# Side-chain swaps in a minibinder against a methyltransferase

Target methyltransferase: MNTGNDSPQRHGDPTQAPSSWWIAMLGHTLHWALLRERESGTAEVLDHDGNLHAYDSIDTARSMLLDAGYVEFDGLDEDDALERGFSLDELAPPRASSDAGLVGLMSVTLGRRA

Starting 71-residue minibinder: SGNPLENLINLIILENIIEDEKLSYEEKIEAFKELLKKVGIDEAELTKYDQKMPISMIYIRYARIIKEALQ

Folding the sequences together gives this model.
């Protein structure tokens, strides 16, 4: 097998780089943020407005997300989700082939879409 | 801390700011800052992070902190 990476590269693809999804509630809207680690050991966060913000390390980025009021999605159980107004069965991290596509899915209005 | 009725009114104001789709993020931040002053939260501690956070995160943090202070 050729050991080269396939092209094109996909942003937000969990198989390309370590990443985690984070959520915060603002009113009835759930906002996603995507934390990605770079090969250099620095980190970046893609927010729901499409801003990509760089940090010196994954730990610094995690601290900033926690200080802002985000929680890591993978760390939630059903009780945590229900307290925030959603079900883990009904919510999954955004999937798209580009950062712009992800951003378009990173704000979800809960309880008012029906 | 404060008057329970005043806290309820301020919570309603906060929710209205959060849900107002006509306000830009910057307008929401200015409105949050006015509410911080009204409820006595030390704005200086919060603004030391403004250079380090994206604006989307700043207003989420402000709204969360105000909501916690009013409860």
């Amino acid at each position: 097998m050729n050991t080269g990476n396939d092209s094109p590269q996909r942003h937000g693809d969990p198989t390309q780089a370590p990443s985690s999804w984070w959520i915060a509630m603002l009113g009835h809207t759930l906002h996603w943020a995507l934390l990605r680690e770079r090969e250099s050991g620095t980190a970046e966060v893609l927010d729901h407005d499409g801003n990509l913000h760089a940090y010196d390390s994954i730990d610094t980025a995690r601290s900033m997300l926690l200080d802002a009021g985000y929680v890591e999605f993978d760390g939630l159980d059903e009780d945590d989700a229900l307290e925030r107004g959603f079900s883990l069965d009904e919510l999954a991290p955004p999937r798209a082939s580009s950062d712009a596509g992800l951003v378009g899915l990173m704000s979800v209005t809960l309880g008012r879409r029906a | 801390s404060g008057n329970p009725l005043e806290n309820l009114i301020n919570l309603i104001i906060l929710e209205n700011i959060i849900e107002d789709e006509k306000l830009s993020y910057e307008e929401k931040i200015e409105a949050f800052k006015e509410l911080l002053k009204k409820v006595g939260i030390d704005e200086a501690e919060l603004t030391k992070y403004d250079q380090k956070m994206p604006i989307s995160m700043i207003y989420i943090r402000y709204a969360r902190i105000i909501k916690e202070a009013l409860q």

The site combines the target's strand residues Ala24, Leu26, Val45, Asp47 and His53, neighbouring loops, and a helix bearing Met64, Leu65, Asp67 and Ala68. The binder meets it with helix 4, the preceding loop and parts of helices 1 and 2.

All structures and binding effects here are computed; none is measured. Each candidate is compared with the working design, the best so far, which is initially the starting sequence.

## 1. R61I

Binder Arg61, in helix 4, lies against target Asp67 and Ala68, and its backbone hydrogen-bonds to that of Ala68. Grafting R61I onto the working design greatly loosens its predicted grip. No reliable bound arrangement emerges; the β-branched isoleucine may be a poor substitute for a long, positive side chain beside an aspartate.

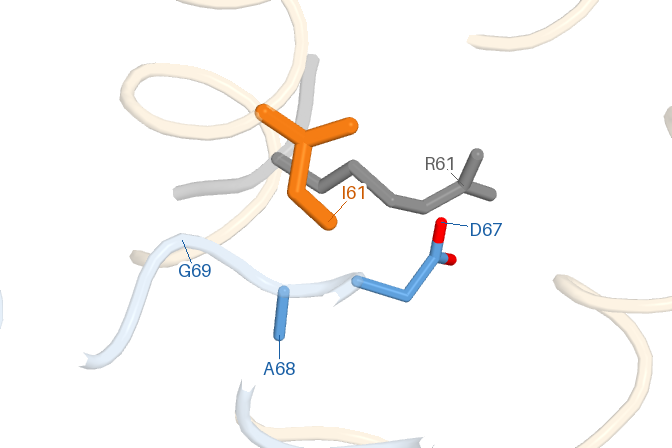
R61I near target Asp67, Ala68 and Gly69, with the old side chain gray, the new one orange and target residues blue. Dashes in these pictures mark polar contacts in a single prediction; only those that persist from model to model count as bonds in the text.

## 2. M53G

Binder Met53, in the loop before helix 4, rests on target Met64, Asp67 and Ala68. M53G is predicted to give a poorer binder. Its placement is uncertain, but glycine presumably gives up nonpolar contact and makes the loop floppier.

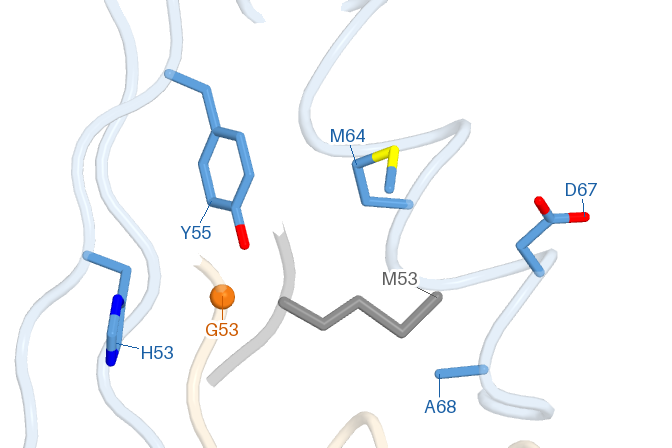
M53G with target His53, Tyr55, Met64, Asp67 and Ala68.

## 3. R61P

Proline replaces binder Arg61, the neighbour of target Asp67 and Ala68. With R61P, the modelled association seems to deteriorate sharply. The complex is poorly defined. Losing arginine may again matter, and proline probably also distorts helix 4.

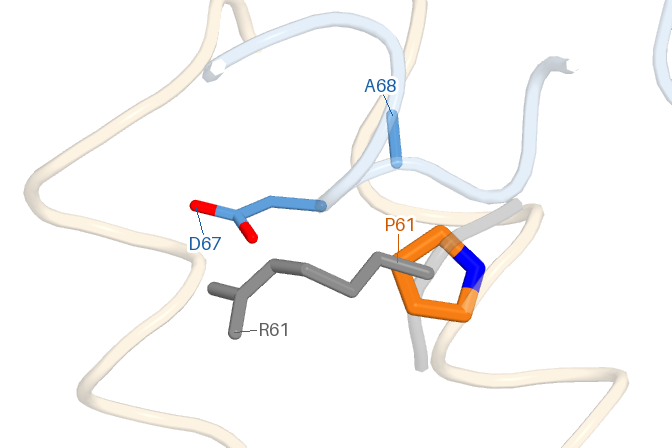
R61P beside target Asp67 and Ala68.

## 4. E19L

Binder Glu19, in helix 1, hydrogen-bonds to the backbone of target His28. When the binder is altered by E19L, its predicted grip is much loosened. No dependable docking results. Leucine's side chain cannot accept a hydrogen bond, which plausibly costs an anchor on this target loop.

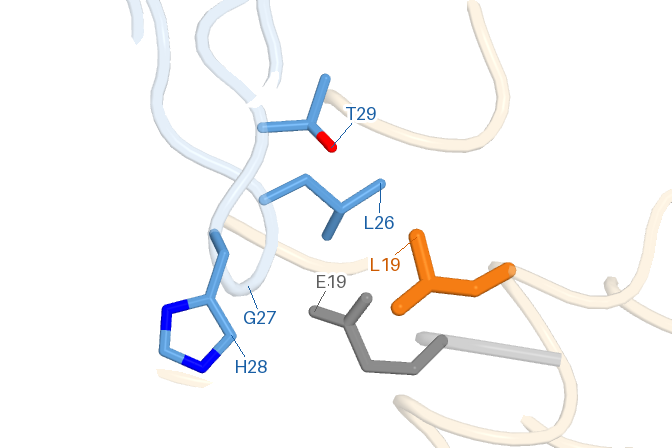
E19L laid onto the earlier design's pose, with target Leu26, Gly27, His28 and Thr29.

## 5. I18M

Binder Ile18, also in helix 1, touches target Leu26. The computed result for I18M is far weaker binding. The new contacts are uncertain; methionine is also nonpolar, so isoleucine's compact, stiffer shape may be what counts.

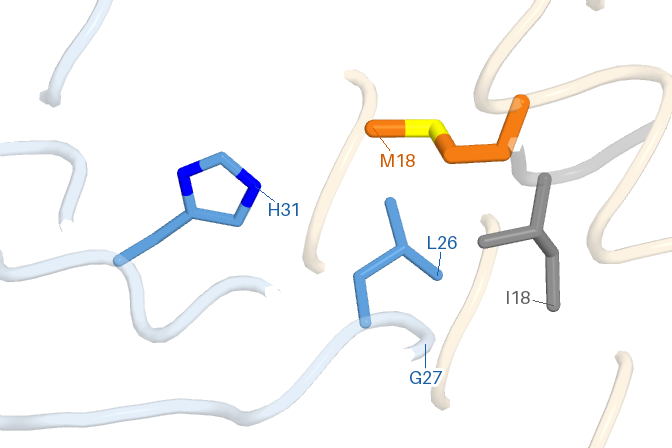
I18M overlaid on the earlier design's pose, near target Leu26, Gly27 and His31.

## 6. M57I

Binder Met57, in helix 4, nestles among target Val45, Leu65, Ala68 and Tyr70. Introducing M57I severely weakens the predicted grip. The binder finds no convincing position, perhaps because this nonpolar pocket needs the reach and flexibility of an unbranched chain.

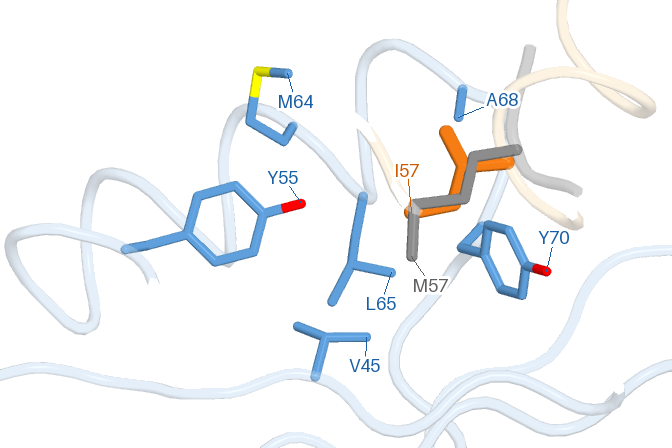
M57I among target Val45, Tyr55, Met64, Leu65, Ala68 and Tyr70.

## 7. Y25Q

Binder Tyr25, in helix 2, hydrogen-bonds to target His48 and Asp49 and leans on the latter. Y25Q is predicted to make a better binder and joins the working design.

Gln25 keeps the bond to target Asp49. Elsewhere, binder Tyr49 takes over from Arg61 in touching target Asp67, and binder Ile60 reaches target His31. A slimmer polar side chain may satisfy the target loop while letting the binder settle better.

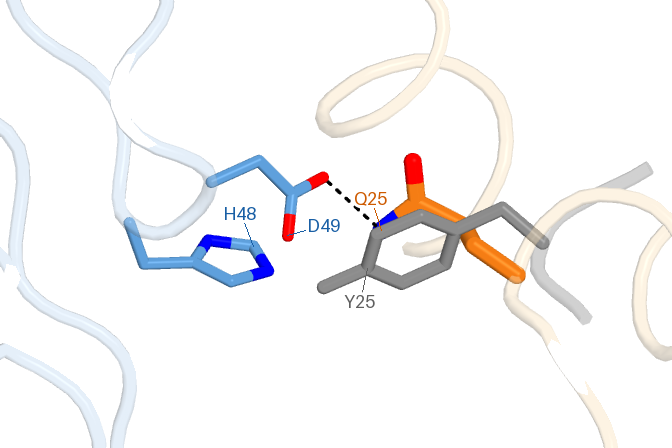
Y25Q beside target His48 and Asp49.

## 8. R61E

Binder Arg61 now rests against target Ala68. With R61E, the computed association deteriorates greatly. No trustworthy complex is obtained, though glutamate may be repelled by target Asp67. Isoleucine, proline and glutamate all fare badly, suggesting that arginine's length or charge matters even without steady contact with that aspartate.

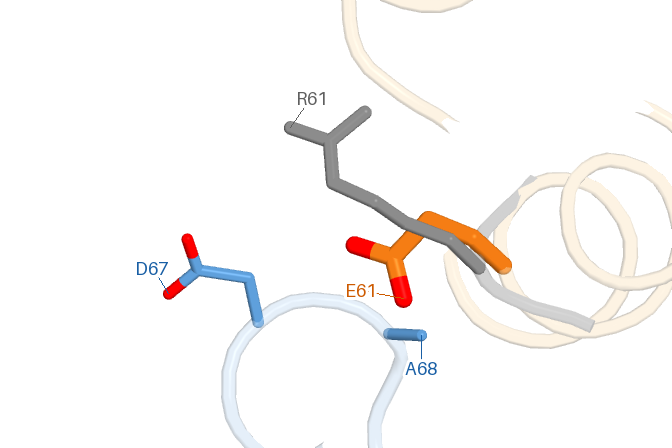
R61E near target Asp67 and Ala68.

## 9. E34K

Binder Glu34, in helix 2, has no persistent target contact. E34K reverses its charge, and the predicted grip stays about as it was. Lys34 likewise finds no partner, which probably explains the indifference, although binder Ile60 loses touch with target His31. The swap is not kept.

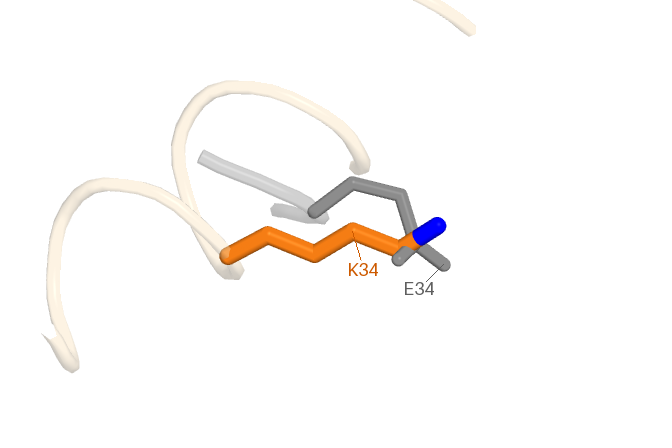
E34K, with no target residue close enough to draw.

## 10. P54V

Binder Pro54, in the loop before helix 4, sits against target His53. Binding computed for P54V is far weaker. The bound geometry is unresolved; proline's ring may both fit the histidine and hold the loop in shape.

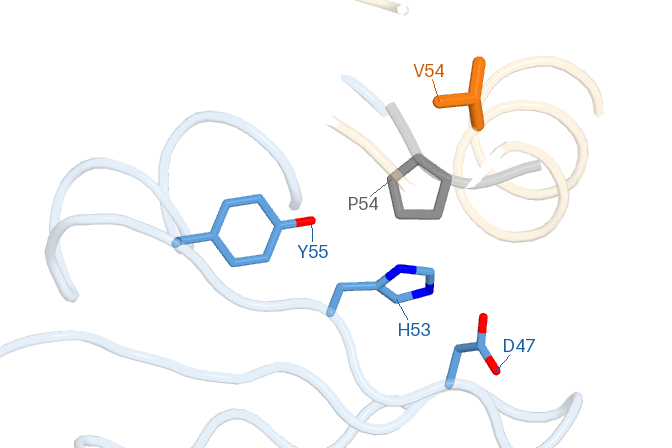
P54V with target Asp47, His53 and Tyr55.

## 11. I58R

Binder Ile58 lies in helix 4 but makes no lasting contact with the target. Grafting I58R onto the working design leaves its predicted grip essentially unchanged. Arg58 also stays unengaged, presumably lying outside the binding face, while binder Ile60 loses contact with target His31. The working design retains isoleucine.

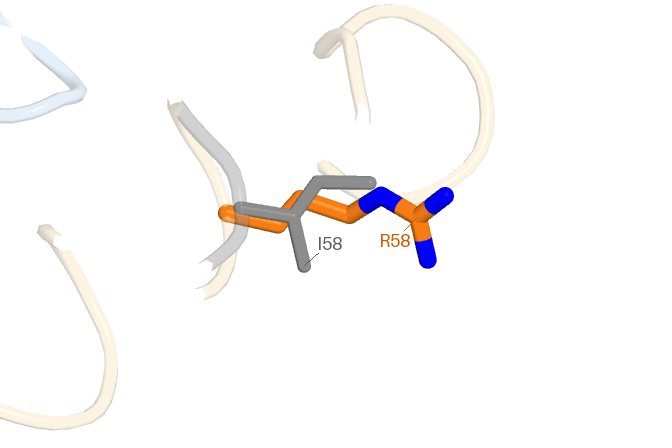
I58R, with no target residue within drawing distance.

## 12. Y59W

Binder Tyr59, in helix 4, lies against target Leu26. Y59W is expected to give a poorer binder. Trp59 still touches that leucine, but binder Ile60 parts from target His31. That loss also accompanies the neutral swaps E34K and I58R, so the contacts do not explain the decline.

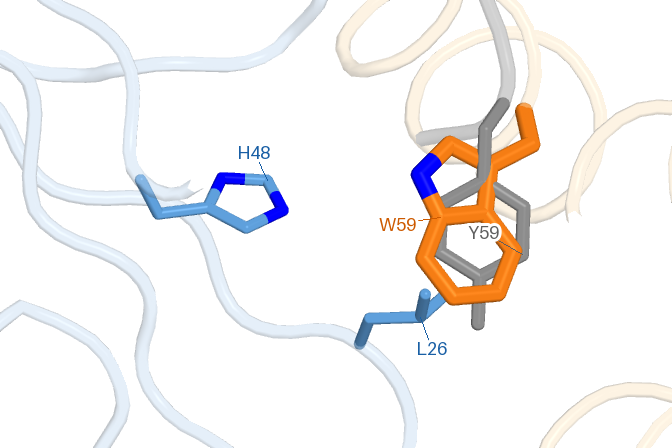
Y59W near target Leu26 and His48.

## 13. R64M

Binder Arg64, in helix 4, touches target Gly69 in the working design. With R64M, the modelled association seems to improve greatly, and the swap is carried forward alongside Y25Q.

The new methionine lies on target Ala24 and Leu26. Binder Ile60 also gains target Leu26, binder Met57 trades target Leu65 for target Met64, and binder Glu19 regains its starting bond to the target His28 backbone. The likely benefit is fuller burial of the nonpolar strand surface, which suits methionine better than a charged arginine.

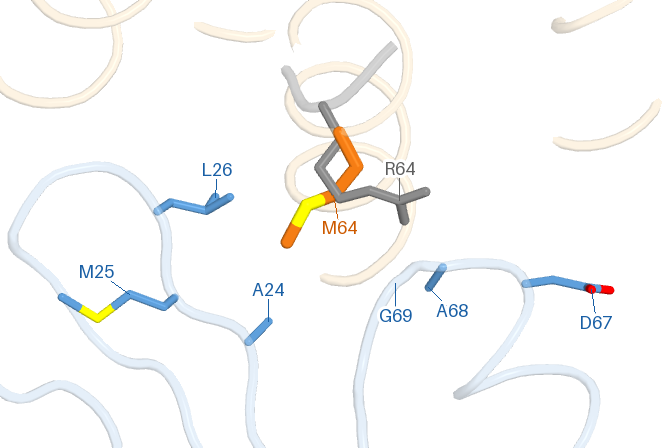
R64M with target Ala24, Met25, Leu26, Asp67, Ala68 and Gly69.

## 14. Y59W

With R64M in place, binder Tyr59 still contacts target Leu26. The binder is again altered by Y59W, and its predicted grip loosens greatly.

Trp59 keeps that contact, but the interface shifts. Binder Gln25, Met57 and Ile60 lose contacts with target His48, Val45 and Ala24, respectively. Binder Pro54 and Met57 gain target Met64 and Leu65, respectively, and the binder Lys52 backbone bonds to target Tyr55. Tryptophan fares worse in both backgrounds, so its larger ring may disturb the binder's seating.

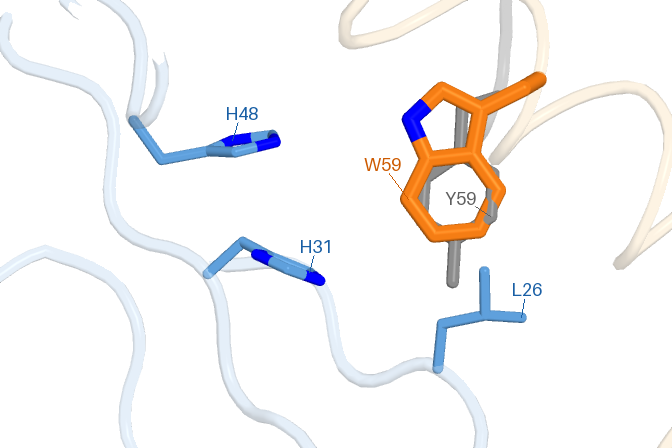
Y59W beside target Leu26, His31 and His48.

## 15. L36A

Binder Leu36, in helix 2, does not consistently touch the target. Computed binding is tighter for L36A, which enters the working design. Ala36 makes no steady contact either, so the contacts offer no explanation; an effect on the binder's own helix packing is possible.

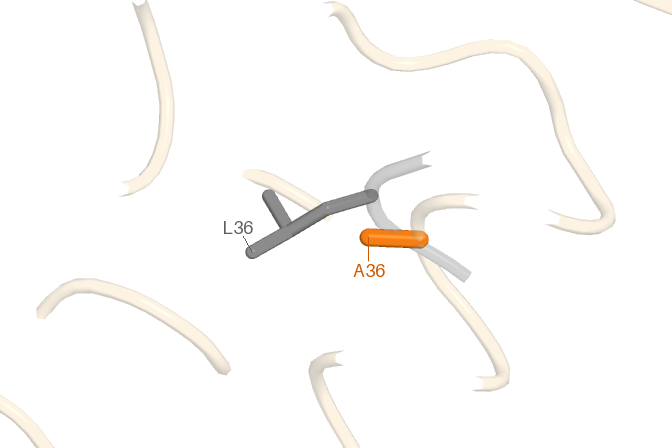
L36A, with no target residue near enough to show.

## 16. P54L

Leucine replaces binder Pro54, the loop residue against target His53. Grafting P54L onto the working design drastically loosens its predicted grip. As with valine, no clear binding arrangement appears, suggesting that nonpolar bulk cannot replace proline's shape and backbone constraint.

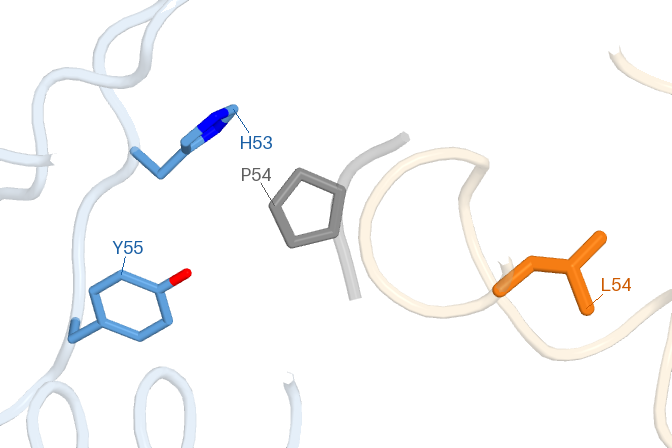
P54L laid onto the earlier design's pose, beside target His53 and Tyr55.

## The best design

The best design carries Y25Q+L36A+R64M. It is predicted to bind far better than the start, with a confidently modelled interface.

Final sequence: SGNPLENLINLIILENIIEDEKLSQEEKIEAFKELAKKVGIDEAELTKYDQKMPISMIYIRYAMIIKEALQ

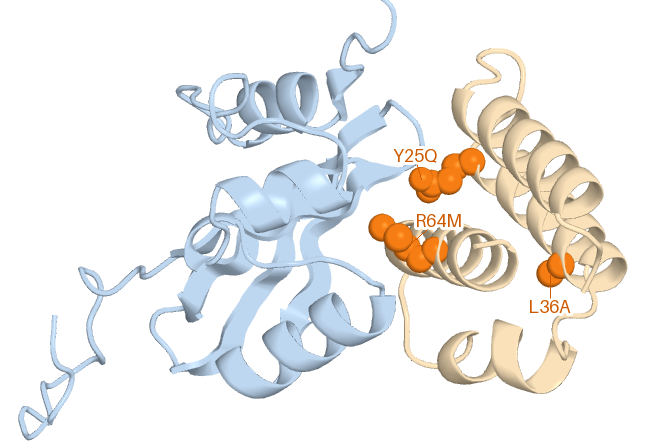
The final complex, with the target pale blue, the binder pale orange and side chains that differ from the start as orange spheres.

## What this target wants from a binder

The predictions favor nonpolar cover over target Leu26, supplied by binder Ile18, Tyr59, Ile60, Ala63 and Met64, with Ile60 and Met64 extending to target Ala24. They also favor methionines at binder positions 53 and 57 against the target helix around Met64 and Ala68, proline at 54 against target His53, and arginine at 61 beside target Ala68.

Around these patches, the modelled interface uses hydrogen-bonding side chains: binder Glu15 and Glu19 at the target's His28–Thr29 segment, binder Ser56 at target Asp47, and binder Gln25 at target His48 and Asp49. Away from the contacts, alanine is preferred to leucine at binder position 36, while the positive charges tried at 34 and 58 make little difference.

In the binder, the predictions disfavor replacing Arg61 or Pro54, and placing methionine at 18, leucine at 19, glycine at 53, isoleucine at 57 or tryptophan at 59. Nonpolar side chains appear to help only where their shape fits and no needed polar interaction is lost.